Design review of a minibinder against a Sphingomonas JAB domain-containing protein

The target is a JAB domain-containing protein from Sphingomonas, possibly a single domain of it.

Target sequence: MRHQRAETPALLNGVEAARRFFAPSFPHGAEREKLVVAHVDSGARCIWTSQYDGQTDFVDLPIKTIIAEALRIGSSGIILAHNHPGGDTRPSRSDFAATRKLSLACDAIDLALLDHLILAGKKCASMRQMGYL

Starting binder sequence: MRERILRILRKLLRRVKNPEIARYIREALEAAERGEPADPAKAKLRTIGKGETPEEVREQALVAIVLFVLNLLEEQ

Folding the sequences together gives this model.
């Protein structure tokens, strides 16, 4: 367990709400990619967060860890966020492959993968809005 | 967590088309419902041959999820 956010339940019912929620986890000038996972209840309120540092490539997303946490916490859904230190919010091929693999695992266990956000500076891309989810 | 895992196992059992795999998942589910180790069924699931067709690959992924959630249940 790398990180747990304060327990004030934020309502993550849209891309802008999610963007505001994740922004503090991705301070300006980050040199490495970081993944933050928000677990939500059936009302889209955040009940838990997990942070996974030190990754320079998301080809090996910690899918088993994410799924295990979701089952233990009892979350209804998750929202992912990660950053691109280089300033480009476009998903890489590895981002797509990892997201699709996680999506299939979530579907198998009735966990909603609500979105995957990519943050780069002040920019944010939603893979769901782009049609990739 | 136990109840959610049992629901997942029932759903996965309905999604599997290979009758041999379905038999082993059902065996594992019945053991889990009785609160008993699912080790015999898990061992059988590990013996399933690895095919290369898209359907076989999808069912191998389902088996991997079944084994994973059974292990989580037994850790509790």
């Amino acid at each position: 367990m790398r990180h747990q956010r304060a327990e004030t339940p934020a309502l993550l019912n849209g891309v802008e709400a999610a963007r505001r929620f994740f922004a503090p986890s991705f301070p300006h000038g980050a040199e490495r990619e970081k993944l933050v996972v928000a677990h939500v209840d059936s009302g889209a309120r955040c009940i838990w967060t997990s942070q996974y540092d030190g990754q320079t490539d998301f080809v090996d997303l910690p899918i088993k860890t994410i799924i295990a946490e979701a089952l233990r916490i009892g979350s209804s859904g998750i929202i992912l966020a990660h950053n691109h230190p280089g300033g480009d919010t476009r998903p890489s091929r590895s981002d797509f492959a990892a997201t699709r693999k996680l999506s299939l695992a979530c579907d198998a266990i009735d966990l909603a993968l609500l979105d995957h956000l990519i943050l780069a500076g002040k920019k944010c891309a939603s893979m769901r809005q782009m049609g990739y989810l | 967590m136990r109840e959610r895992i049992l629901r997942i196992l029932r759903k996965l059992l309905r999604r599997v088309k290979n009758p041999e795999i379905a038999r082993y998942i059902r065996e594992a589910l019945e053991a889990a419902e009785r609160g008993e180790p699912a080790d015999p069924a898990k061992a059988k699931l590990r013996t399933i041959g690895k095919g290369e067709t898209p359907e076989e690959v999808r069912e191998q992924a389902l088996v991997a999820i079944v084994l994973f959630v059974l292990n989580l249940l037994e850790e509790q």

All structures and binding changes here come from computational prediction, and none has been measured.

1. With L12R, computed binding goes up sharply. The starting design has no reliably predicted position on the target, whereas this variant docks with Arg12, in the binder's first helix, forming a salt bridge to the target's Asp107. Leucine cannot pair with a carboxylate, so the new charge probably anchors the helix. This variant becomes the parent sequence.

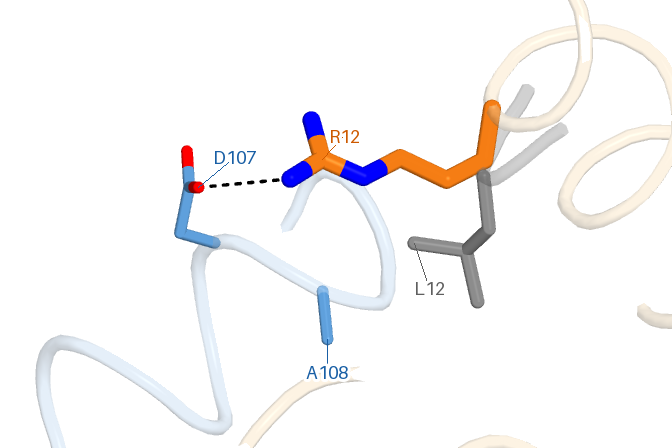
L12R near the target's Asp107 and Ala108, with the old binder overlaid on the new pose, the old side chain gray, the new one orange and target residues blue. Only one of the repeated predictions is pictured each time, with dashes for its possible hydrogen bonds; some don't hold up in repeat predictions, and the text doesn't count them.

2. V69A sends computed binding far down. In the parent sequence, Val69 of the binder's fourth helix rests against the target's Leu71; with alanine there, the model no longer settles on a binding mode. The shorter side chain probably leaves this hydrophobic contact underfilled. Val69 stays.

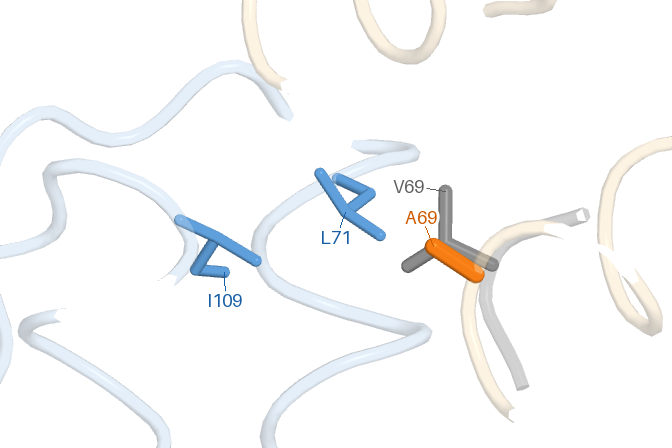
V69A beside the target's Leu71 and Ile109.

3. Computed binding goes down steeply with R15H+R58W+F68W. In the parent sequence, the binder's Arg15 grazes the target's Asp110, Arg58 lies against the target's Leu104, and Phe68 covers the target's Lys64, Ile67 and Ala68. The variant has no dependable placement. Lost positive charge or crowding by the tryptophans could be responsible, but the three replacements cannot be separated. None is kept.

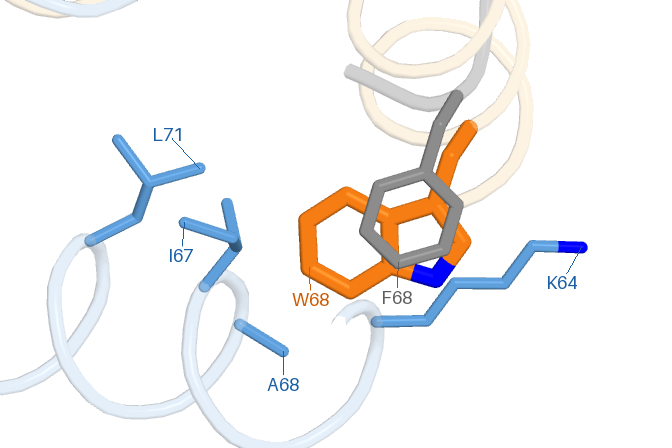
F68W with the target's Lys64, Ile67, Ala68 and Leu71.

4. For L9I+K50P, computed binding goes down by a wide margin. Neither Leu9 in the binder's first helix nor Lys50 in its third has a steady target contact, so the contacts do not explain why docking becomes uncertain. Proline lacks a backbone amide hydrogen and isoleucine branches close to the backbone, so either might disturb a helix. The parent sequence is unchanged.

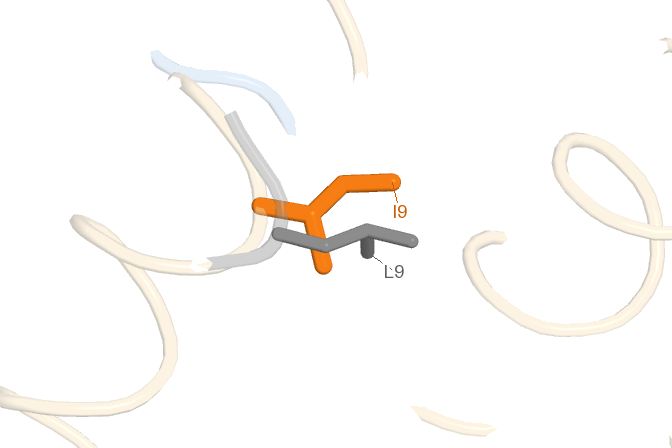
L9I, with the variant overlaid on the earlier design's pose and no target residue close enough to draw.

5. A61F+V69A takes computed binding a long way down. Both positions lie in the binder's fourth helix, where Ala61 meets the target's Leu104 and Val69 meets its Leu71, and the variant cannot be placed reliably. V69A does comparable damage alone, so this result says little about phenylalanine at 61. The pair is set aside.

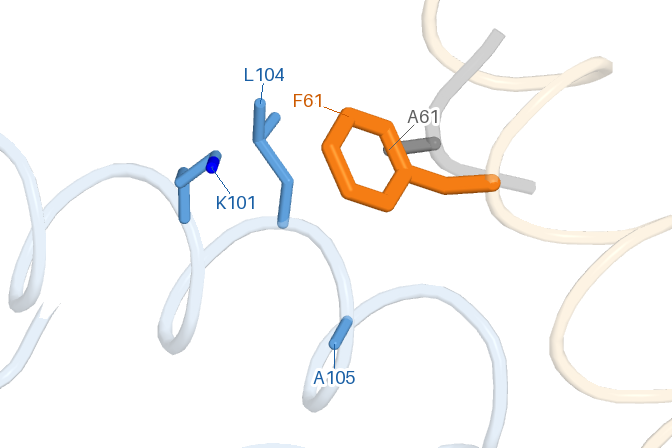
A61F facing the target's Lys101, Leu104 and Ala105.

6. Under K11E+R58N+V69I, computed binding goes down heavily. The binder's Lys11 forms a salt bridge with the target's Asp110 in the parent sequence, and glutamate would put like charges together. The variant also shortens the binder's residue 58 beside the target's Leu104 and enlarges residue 69 beside its Leu71. No clear binding mode remains. Repulsion is a plausible cause, though it is not isolated, and all three are dropped.

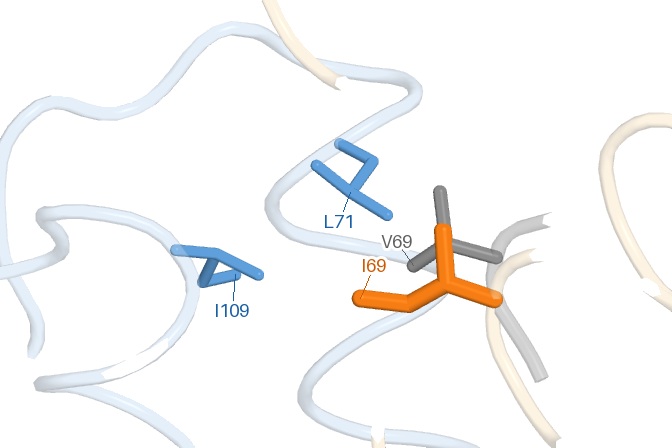
V69I next to the target's Leu71 and Ile109.

7. L9I+I21V brings computed binding down sharply. The binder's Leu9 and Ile21, in its first and second helices, make no consistent contact with the target, yet docking again becomes unreliable. These conservative replacements may alter the binder's internal packing. L9I is shared with variant 4 but is never tested alone, so it is only a suspect. Neither replacement is retained.

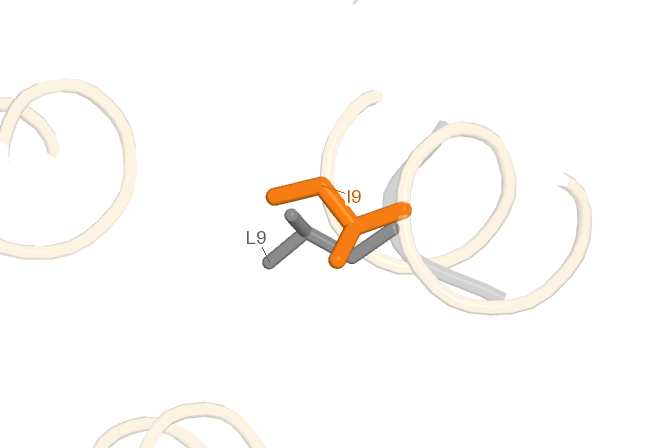
L9I in the binder's first helix, with no target residue near enough to show.

8. With K11R+K44R+A61F, computed binding goes up greatly. Where the binder's Ala61 reaches only the target's Leu104, Phe61 spreads across Lys101, Leu104 and Ala105. The binder's Arg11 preserves the salt bridge to the target's Asp110, its Arg44 stays out of the interface, and its Arg12 gains a hydrogen bond to the backbone of the target's Asp107. The ring's wider nonpolar coverage, now with Val69 intact, is a likely contributor, although credit belongs to the set. All three enter the parent sequence.

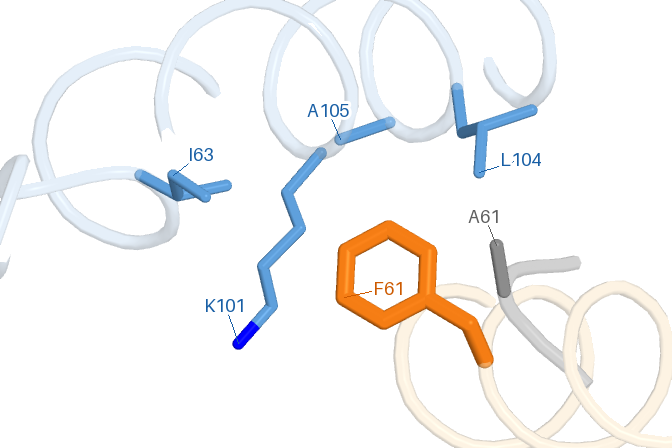
A61F among the target's Ile63, Lys101, Leu104 and Ala105.

9. Computed binding goes far down for K50P+V63A+V66A. The binder's Lys50, Val63 and Val66 have no steady target contacts, so nothing at the interface directly accounts for the loss of a dependable placement. Trimming two valines may weaken the support for the fourth helix, and proline, also present in variant 4, may distort the third. The parent sequence stands.

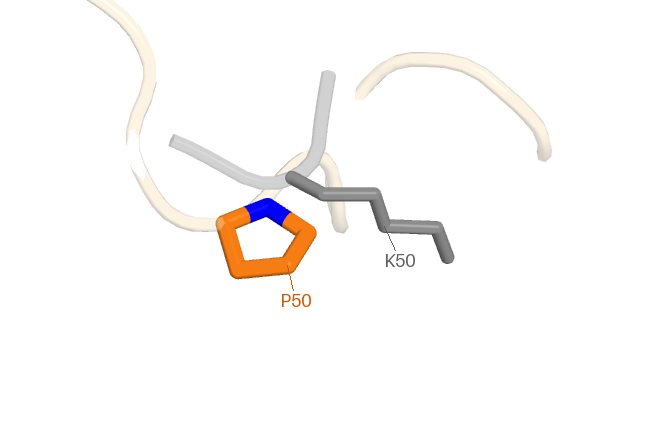
K50P, with the variant superimposed on the earlier design's pose and no target residue within drawing range.

10. L67T makes computed binding go down. Neither leucine nor threonine at this fourth-helix position engages the target steadily, but contacts change elsewhere. The binder's Met1 and Arg4 lose their packing against the target's Leu71, and Arg4 also leaves its Gly74, while the binder's Arg15 gains a hydrogen bond to the target's Asp107 backbone. A smaller, polar side chain may change how the binder's helices sit together. Leu67 is retained.

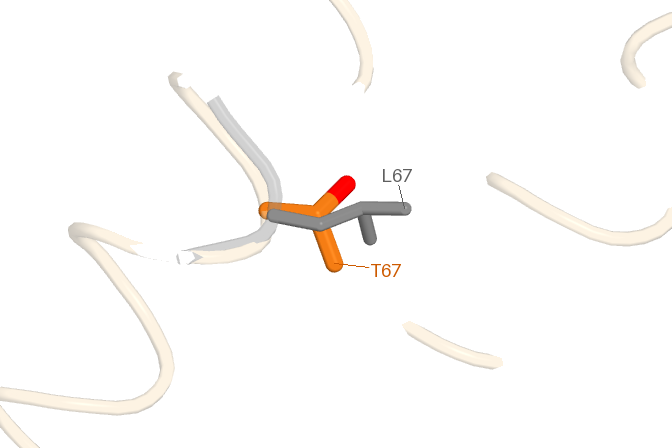
L67T in the binder's fourth helix, with no target residue close enough to draw.

11. Computed binding goes up with E30R+E52M. Position 30 in the binder's second helix and position 52 in a loop have no steady target contact before or after. Elsewhere, the binder's Arg4 and Arg15 gain hydrogen bonds to the backbones of the target's Arg72 and Asp107, respectively, and its Val57 meets the target's Leu104. Removing two negative charges may suit a site containing Asp107 and Asp110, but any such effect is indirect. Both replacements join the parent sequence.

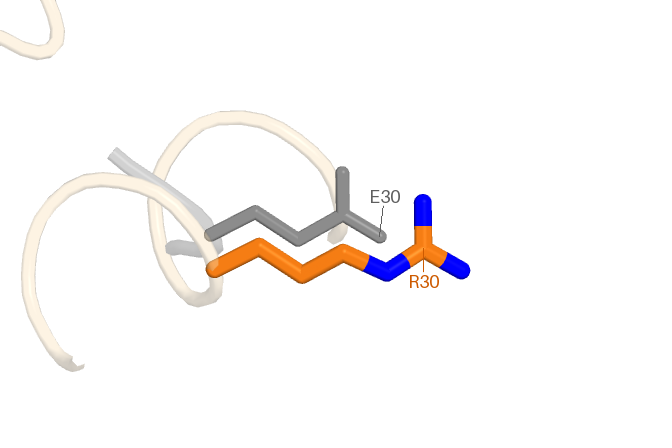
E30R in the binder's second helix, with no target residue near enough to show.

12. After M1E, computed binding goes down. The binder's N-terminal Met1 lies along the target's Arg72, while Glu1 hardly reaches it and forms no salt bridge despite the opposite charge. The binder's Arg4 loses its hold on the target's Arg72 backbone and Gly74, and its Arg15 loses a salt bridge to the target's Asp110. Nonpolar contact seems more useful here than an acid, and Met1 stays.

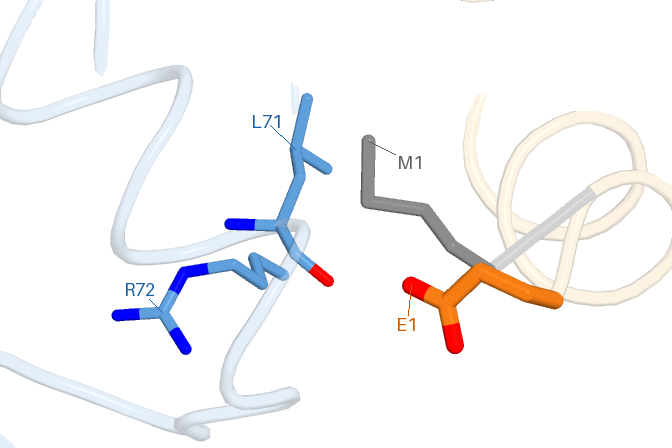
M1E beside the target's Leu71 and Arg72.

13. R15L+R58N+F68D drives computed binding far down. In the parent sequence, the binder's Arg15 pairs with the target's Asp107 and Asp110, and Arg58 both pairs with Asp107 and leans on the target's Leu104. The binder's Phe68 covers the target's Lys64, Ile67 and Ala68. The variant removes those positive charges, puts an acid against a largely nonpolar patch and has no reliable placement. Any of these changes could matter, and none is carried forward.

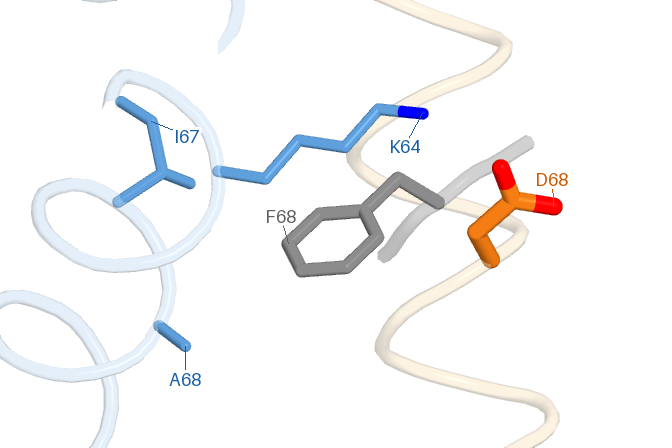
F68D near the target's Lys64, Ile67 and Ala68, with the variant overlaid on the earlier design's pose.

14. With R12N+R58M+F61D, computed binding goes down steeply. The binder's positions 12 and 58 both lose their salt bridges to the target's Asp107. Asn12 instead hydrogen-bonds to the target's Ala108 backbone, Met58 only brushes its Leu104, and Asp61 skims the Lys101 and Leu104 side chains that the phenylalanine covered. The binder shifts: its Arg11 takes up the target's Asp107, and its Arg4 trades the target's Leu71, Arg72 and Gly74 for the Ser75 backbone. These new bonds apparently cannot offset the lost charge pairing and nonpolar cover, and the parent sequence is kept.

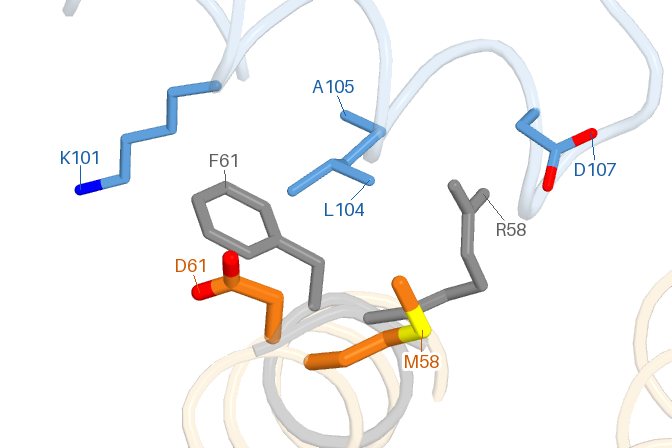
F61D and R58M with the target's Lys101, Leu104, Ala105 and Asp107.

15. M1Y+R12G leaves computed binding far down on the parent sequence. The binder's Tyr1 reaches the target's Leu71 as well as Arg72. Gly12, however, gives up the salt bridge and backbone hydrogen bond to the target's Asp107 and scarcely meets its Ala108, and the binder's Val57 leaves the target's Leu104. Given variant 1, losing Arg12 is the likelier cause, and glycine may also loosen the helix. Neither replacement is adopted.

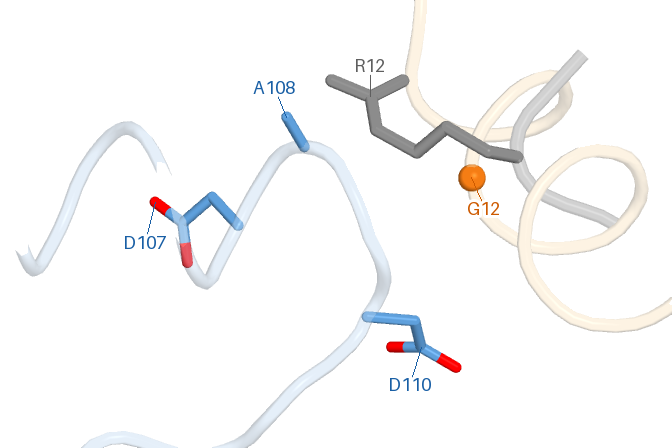
R12G near the target's Asp107, Ala108 and Asp110.

16. Computed binding goes down sharply with I65M. The binder's Ile65, in the fourth helix, fits against the target's Ala105 and Ala108. Met65 keeps those contacts and extends to the target's Ile67, but the binder's Val57 and Phe68 lose touch with the target's Leu104 and Ala68, respectively. The longer side chain may unseat the helix, so that extra reach at one position costs packing on either side. Ile65 stays.

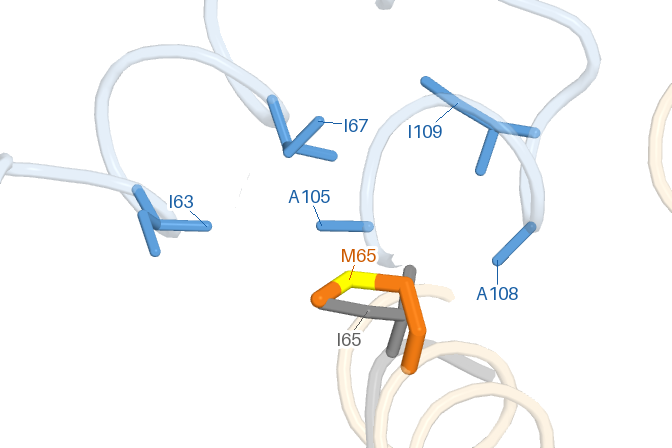
I65M among the target's Ile63, Ile67, Ala105, Ala108 and Ile109.

The best design is variant 11, which carries K11R+L12R+E30R+K44R+E52M+A61F. Its computed binding is far above that of the start, and its interface is predicted with confidence.

Final binder sequence: MRERILRILRRRLRRVKNPEIARYIREALRAAERGEPADPAKARLRTIGKGMTPEEVREQFLVAIVLFVLNLLEEQ

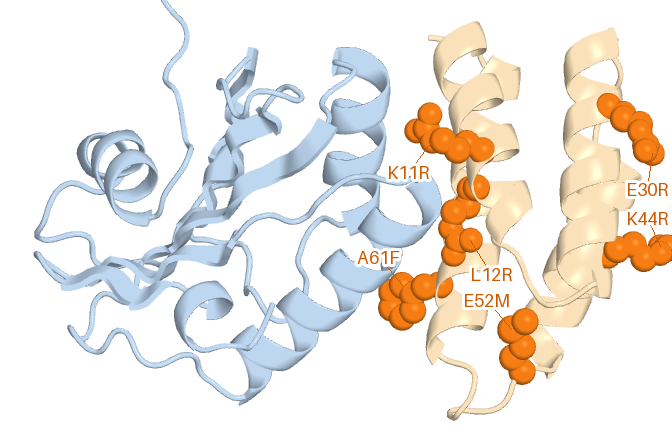
The final complex, with the target pale blue, the binder pale orange and the side chains that differ from the start shown as orange spheres.

The predictions favor a binder that offers positive charge to the target's Asp107 and Asp110. Arginines at binder positions 11, 12, 15 and 58 supply it, with the clearest evidence for Arg12. Toward the N-terminus, the binder's Arg4 hydrogen-bonds to the backbones of the target's Leu71 and Arg72, while its Met1, Ile5 and Ile8 rest against the target's Arg72, Leu71 and Ile109, respectively.

They also favor closely fitted nonpolar side chains along the binder's fourth helix. Val57 and the aromatic Phe61 cover the region around the target's Leu104, and Leu62 and the branched Ile65 meet its Ala108. Phe68 and Leu72 lie over the target's Ala68, and Val69 sits against its Leu71.

Single replacements argue against shrinking the binder's Val69, lengthening Ile65 to methionine, putting an acid at position 1 or making Leu67 small and polar. Combined replacements suggest, less firmly, avoiding the loss of interface arginines, acids at 11, 61 or 68, proline at 50, and changes to Leu9, Ile21, Val63 or Val66, which may support the binder's fold without steadily touching the target.